Mutating a helical minibinder against a 4-vinyl reductase domain protein

The target was a 4-vinyl reductase (4VR) domain-containing protein from Actinomycetota.

Target sequence: MAGEIEILQERLRALSEALAVLDLAGEEVTGRSAPQLMYFAGKDLGMKESARYDCTDDLEQALRWVFPQSQETWKITLWKNKEDDDFWVYDVEDMFVRLLFEQCPIRESCRVSGTKLGGVACQAIHGYAAGILEKVFGRRVDLHTEHMGQDACLVMLKTDLE

Starting design: MSSDAFRVIAIVLMIIIRAFKKAGVDPSEVKEKIKEALEAFLKKHSDDSSESVVDLLLELVDKLRSGDEEDELEALELLEEFLR

Backbone model:
Amino acid sequence: MAGEIEILQERLRALSEALAVLDLAGEEVTGRSAPQLMYFAGKDLGMKESARYDCTDDLEQALRWVFPQSQETWKITLWKNKEDDDFWVYDVEDMFVRLLFEQCPIRESCRVSGTKLGGVACQAIHGYAAGILEKVFGRRVDLHTEHMGQDACLVMLKTDLE
Amino acid sequence: MSSDAFRVIAIVLMIIIRAFKKAGVDPSEVKEKIKEALEAFLKKHSDDSSESVVDLLLELVDKLRSGDEEDELEALELLEEFLR
């Protein structure tokens, strides 16, 4: 029966629009610092919640723990240029890997509600994930969106050298 | 939409409230602004779907109980604070 699917789709639309309204209200209250504030608040919550997770040095396993991945939510893969042999990129004090985020439920919410991607919700969930990942890896972790494409986002996972 | 997606959205809502408190914003001002935004949202929608948003948030909290008990309790407290 199509009624259950239609009810869920309409609830998602309404929830997505409520989220957009809260995003705008949060921006009005906190000003232009709202995305950075949301990232930090998310990271704080993620670190608090991380005690429930085991440790692993397997990045793809850690990502599956933190980002629920199904046929309808997040498909996350490592990305590199074809000529590169290593997914990890090394800078003076940091190293990072690029992650391709597809089928993001927040992107779908923004599309349905007509709001901008890369705002409060994106920052909040990226911070939350980074907080959990710091405990899982035992090292500093930050997520930073490098590019928001038409259907996918390129997100850098940064960590300390060593 | 899967229950994982609803959980993600509930977590985002919880983070928004935590961020306001951490920034030292007056709790009554934050509550009033969120209430105004939700009331404006309900005014813009003339169908049962607008009322269903509140029901959906409450049911989302209930669904989160099956996964992570601590997050479910915090989501419930956040939702109850919003509805006041």

The starting design, a four-helix minibinder of 84 residues, had no reliably predicted position on the target. All structures here were modelled, and every effect on binding was judged from a computed assessment of the interface, not measured. Each candidate carried mutations in the binder and was compared with its parent sequence, the best design up to that point.

1. I16M+R18V left predicted binding about where it was. In helix 1, a branched hydrophobic side chain became a flexible one and a positive charge was removed. Neither version had a dependable pose from which to read contacts, and the starting design remained the parent sequence.

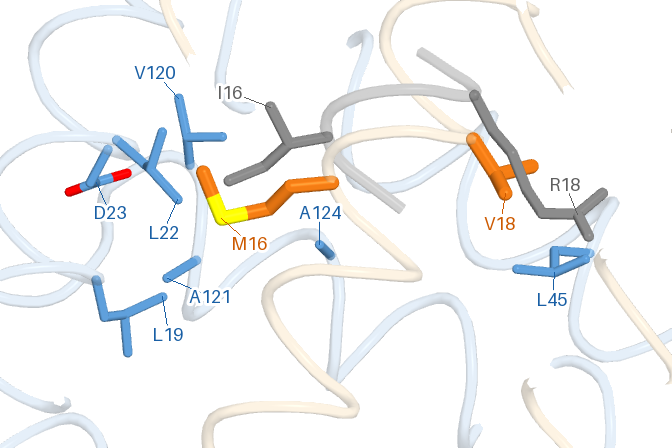
I16M+R18V, with old side chains in gray, new ones in orange and target residues, including L22, L45 and A121, in blue. In every panel, a dashed line is a polar contact in that particular model; the text goes by what most predictions agree on, which may be fewer bonds.

2. K33R+I34T ranked level with the parent sequence. Helix 2 kept its positive charge at position 33 and became more polar at 34. The binder's placement stayed uncertain, and neither mutation was kept.

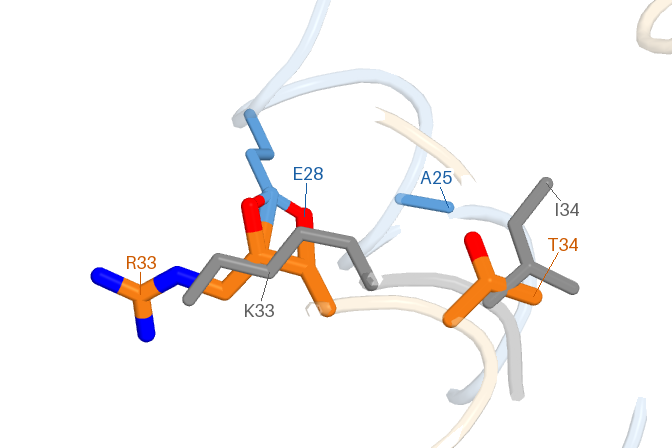
K33R+I34T near target A25 and E28, with the old binder laid onto the new pose.

3. F41I+D71E was predicted to be harmless but no help, and was set aside. Exchanging an aromatic ring for an aliphatic group in helix 2 and lengthening an acid in helix 4 left the pose unresolved.

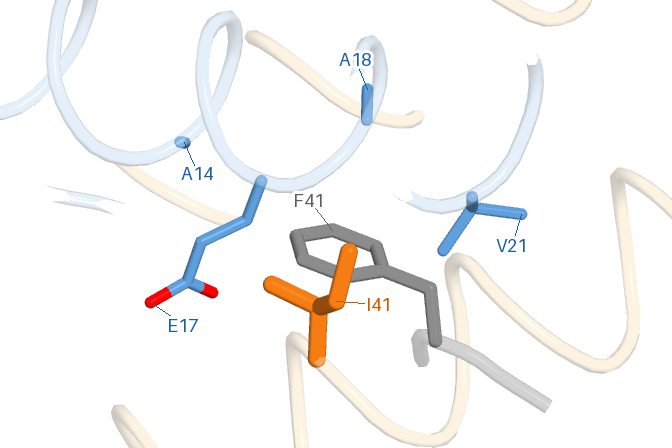
F41I with target A14, E17, A18 and V21.

4. With I15Y+F20M, computed binding went down. Helix 1 gained a bulky phenol at one position and lost a ring at another. Without a trustworthy pose, the decline could not be traced to either.

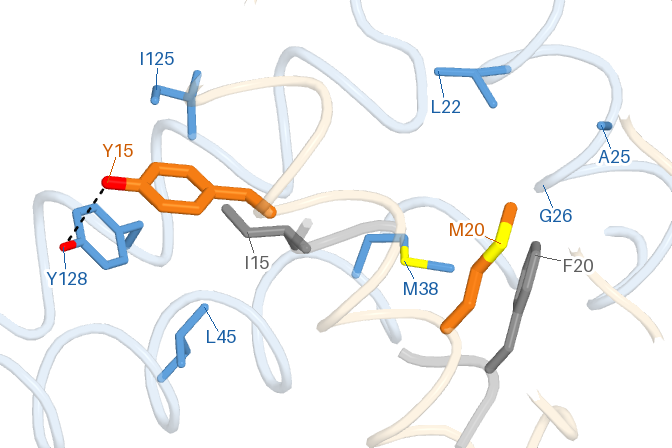
I15Y+F20M among target residues including L22, M38, L45 and Y128.

5. L13K+F41R was predicted to impair binding. Two hydrophobic side chains became positively charged, which may have removed surface suited to burial, although there were no reliable contacts to confirm this.

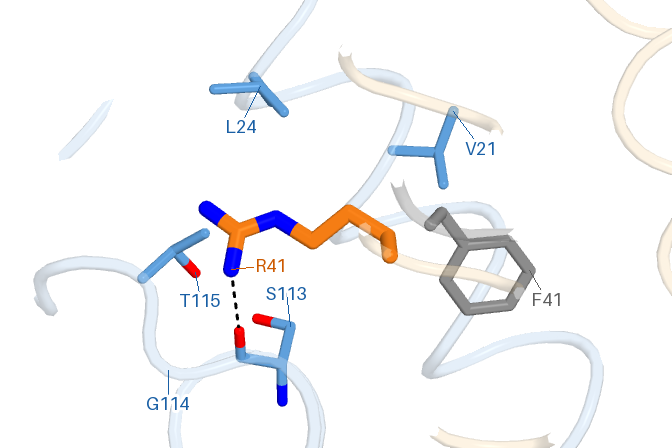
F41R near target V21, L24 and S113, with the old binder laid onto the new pose.

6. M1Q+L13K also ranked lower, again without a settled pose. Its overlap with the previous candidate cast suspicion on lysine at binder position 13, though the loss of methionine could have contributed.

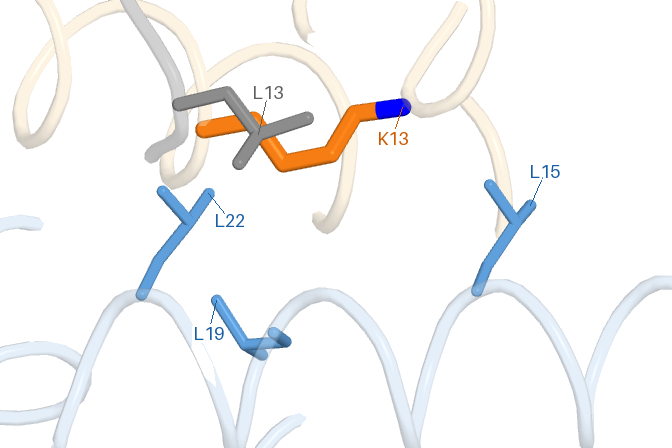
L13K with target L15, L19 and L22.

7. For L13D+A19L+K33R, predicted affinity was lower, and the pose remained undefined. Charges of both signs at binder position 13 had now accompanied a decline, suggesting a need for a nonpolar side chain there. The starting design was still the parent sequence.

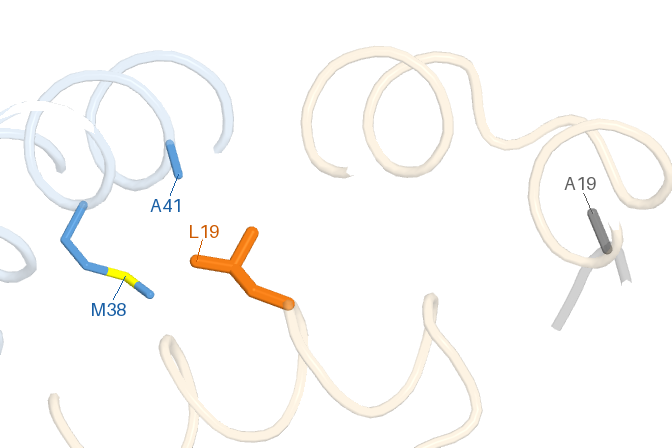
A19L beside target M38 and A41, with the old binder laid onto the new pose.

8. K22R+S28E ranked higher and became the parent sequence. A well-defined pose appeared, in which binder R22 lay against target A41 and formed a salt bridge with target D44. Arginine's broad guanidinium group can offer a carboxylate two hydrogen bonds, which may have helped locate helix 1. Binder E28 made no lasting target contact, so R22 was the likelier contributor, but neither mutation was tried alone.

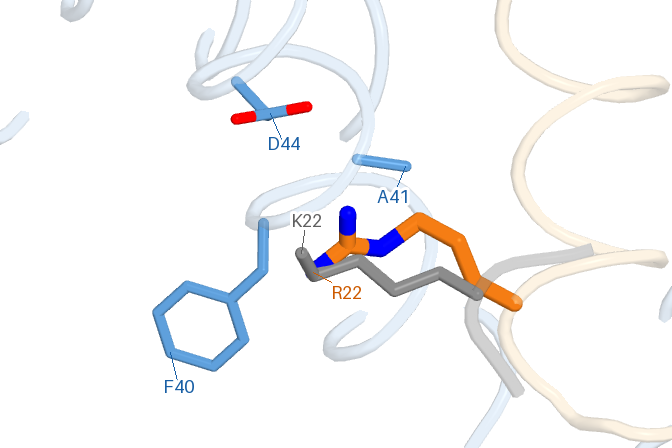
K22R with target F40, A41 and D44.

9. Computed binding fell with I15E+R22G+F41Y, and the defined pose was lost. Binder I15 had nestled among target A41, G42, L45, A124 and Y128, a largely nonpolar patch ill suited to a carboxylate. Glycine at 22 removed the side chain that paired with target D44, while the ring at 41, previously against target E17, gained a hydroxyl. Either of the first two changes could plausibly explain the decline.

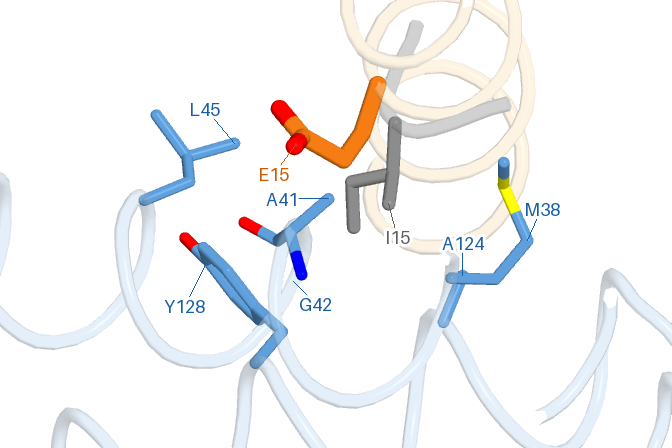
I15E among target M38, A41, G42, L45, A124 and Y128.

10. A37G+F41V was predicted to improve binding greatly and was carried forward. Binder A37 had rested on target V21, which glycine only grazed, and V41 kept the contact with target E17. Elsewhere, binder D4 gained a hydrogen bond to target S70, and binder I9 and I16 reached target P105 and A121, respectively. Contacts of binder D4, V8 and I11 with target P68, I125 and Y128 were lost. Trimming helix 2 may thus have let helix 1 seat differently.

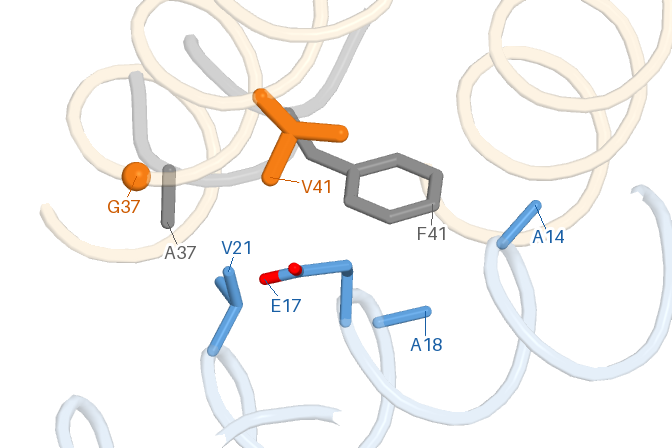
A37G+F41V with target A14, E17, A18 and V21.

11. D4L+V12K+D47E ranked far lower and had no dependable pose. Leucine could not reproduce the polar side chain of binder D4, which had hydrogen-bonded to target S70, and lysine put a charge where binder V12 had met the hydrophobic target I125. Binder D47 had paired with target R13 while lying near the like-charged target E10. Burying lysine was a plausible major cost, though it was not isolated.

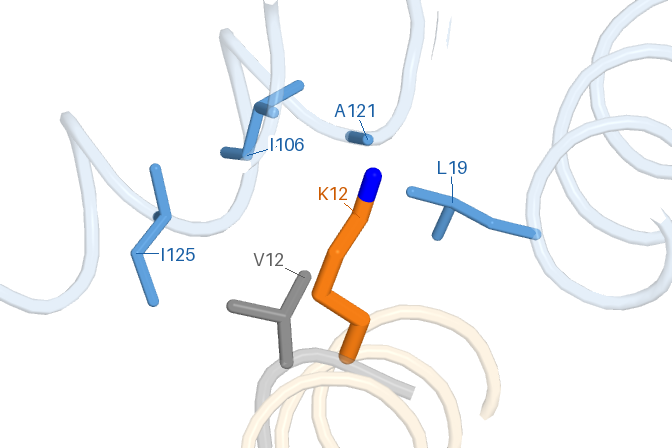
V12K near target L19, I106, A121 and I125, with the candidate laid onto the earlier design's pose.

12. Predicted affinity was much higher for E29R+H45Y+L57V, which became the parent sequence. Binder position 29 still touched target V29, and position 45 still lay against target R13 and E17. Binder V57 only brushed target A18 and L22, where leucine had made fuller contact. Binder I9 lost its contact with target P105, and binder K44 its salt bridge to target E17. These contacts did not explain the gain, although tyrosine's larger face, reduced crowding at 57 or less negative charge near an acidic target helix might have contributed.

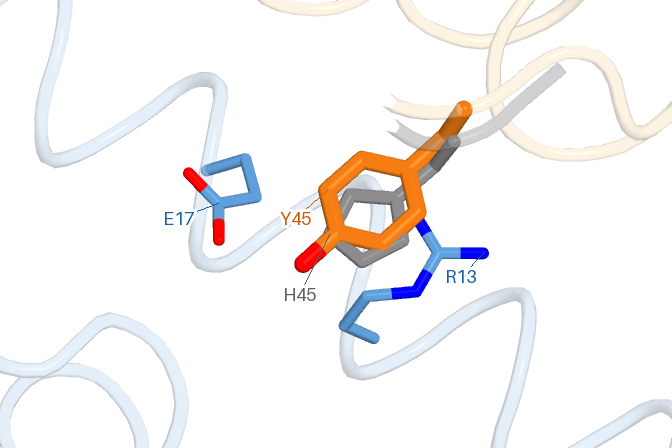
H45Y beside target R13 and E17.

13. L13T+A23N sent computed binding sharply down. Binder L13 had spanned target A18, L19 and L22, whereas the shorter, polar threonine reached only L22. Position 23 kept its contact with target L37. Some new contacts formed elsewhere, but the losses included binder I16 against target A121 and the salt bridge from binder R18 to target E49. Poorer filling of the hydrophobic patch was a likely cause.

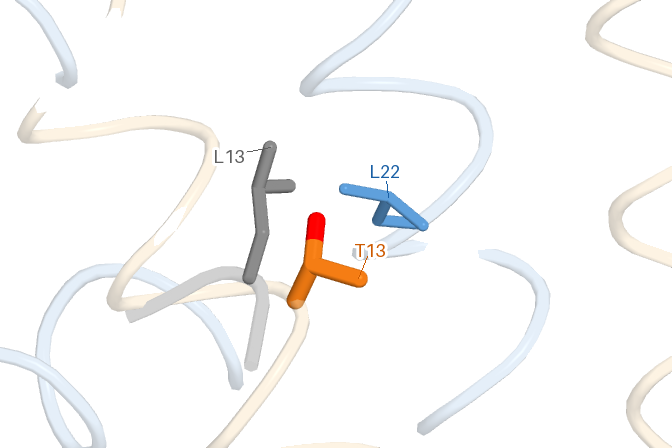
L13T beside target L22, with the old binder laid onto the new pose.

14. L13T+L83F was likewise predicted to be very harmful. Threonine again gave up target A18 and L19, while binder position 83 had no persistent target contact before or after. New packing by binder F6 and I9 evidently did not compensate. With the earlier lysine and aspartate candidates, this strengthened the inference that position 13 needed a sizeable hydrophobic side chain.

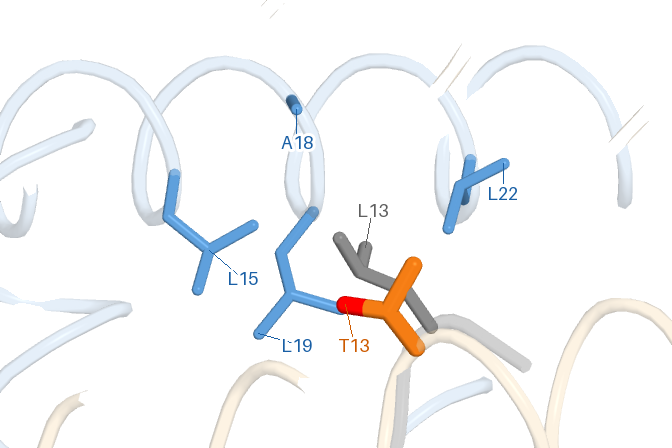
L13T with target L15, A18, L19 and L22.

15. F6K+R18Y+R22K ranked below the parent sequence. Binder K6 kept the contacts with target R11 and L15 and added target L12, but brought positive charge beside an arginine and two leucines. Binder Y18 retained target L45, reached target A41 and hydrogen-bonded to target D44 and K48. It relieved a like-charge approach to K48 but forfeited the salt bridge to target E49. Binder K22 still paired with target D44 but no longer lay against A41. The added contacts apparently did not repay these costs.

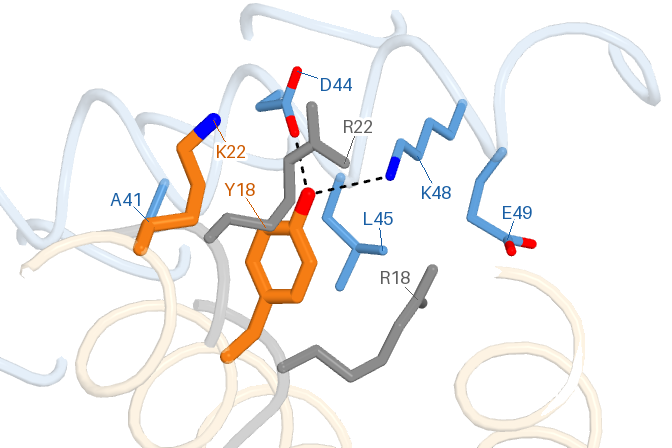
R18Y+R22K with target A41, D44, L45, K48 and E49.

16. With R29W+V53L, predicted affinity dropped steeply. Binder W29 touched target E28 as well as V29, and L53 met target A14 and L15 as valine had. However, binder V30, L38 and D47 lost their packing against target V29, V21 and E10, respectively. One or both larger side chains may have propped the surfaces apart.

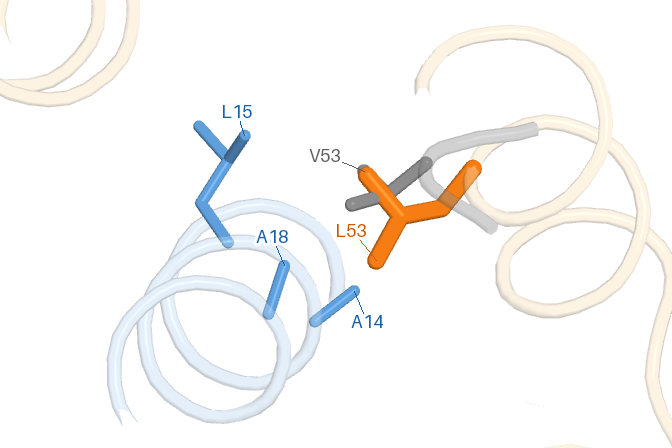
V53L with target A14, L15 and A18.

The best design overall was candidate 12, which ranked far above the start and had a confidently predicted interface. It carried K22R+S28E+E29R+A37G+F41V+H45Y+L57V.

Final design: MSSDAFRVIAIVLMIIIRAFKRAGVDPERVKEKIKEGLEAVLKKYSDDSSESVVDLVLELVDKLRSGDEEDELEALELLEEFLR

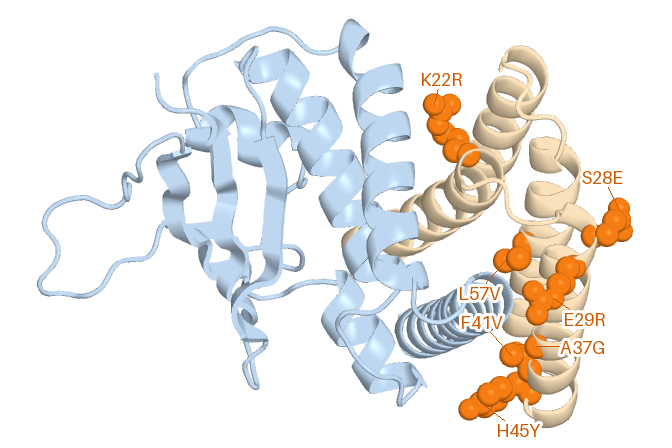
The final complex, with the target in pale blue, the binder in pale orange and side chains that differ from the start as orange spheres.

The predictions favored a binder with a hydrophobic face on helix 1. Binder L13 covered target A18, L19 and L22, binder V12 and I15 met target I125 and Y128, and binder I16 and F20 converged on target M38. Complementary charges bordered this core, with binder R18, R22, K33 and D47 paired to target E49, D44, E28 and R13, respectively. Along the target helix running from R13 to L22, the preferred designs combined tyrosine at binder position 45 with compact residues at 37, 41, 53 and 57.

The predictions argued against charged or small polar residues at binder position 13, charges at 6, 12 or 15, replacing the arginines at 18 and 22, and adding bulk at 29 and 53 together. Because every candidate combined mutations, these preferences remained inferences, with leucine at position 13 the best supported.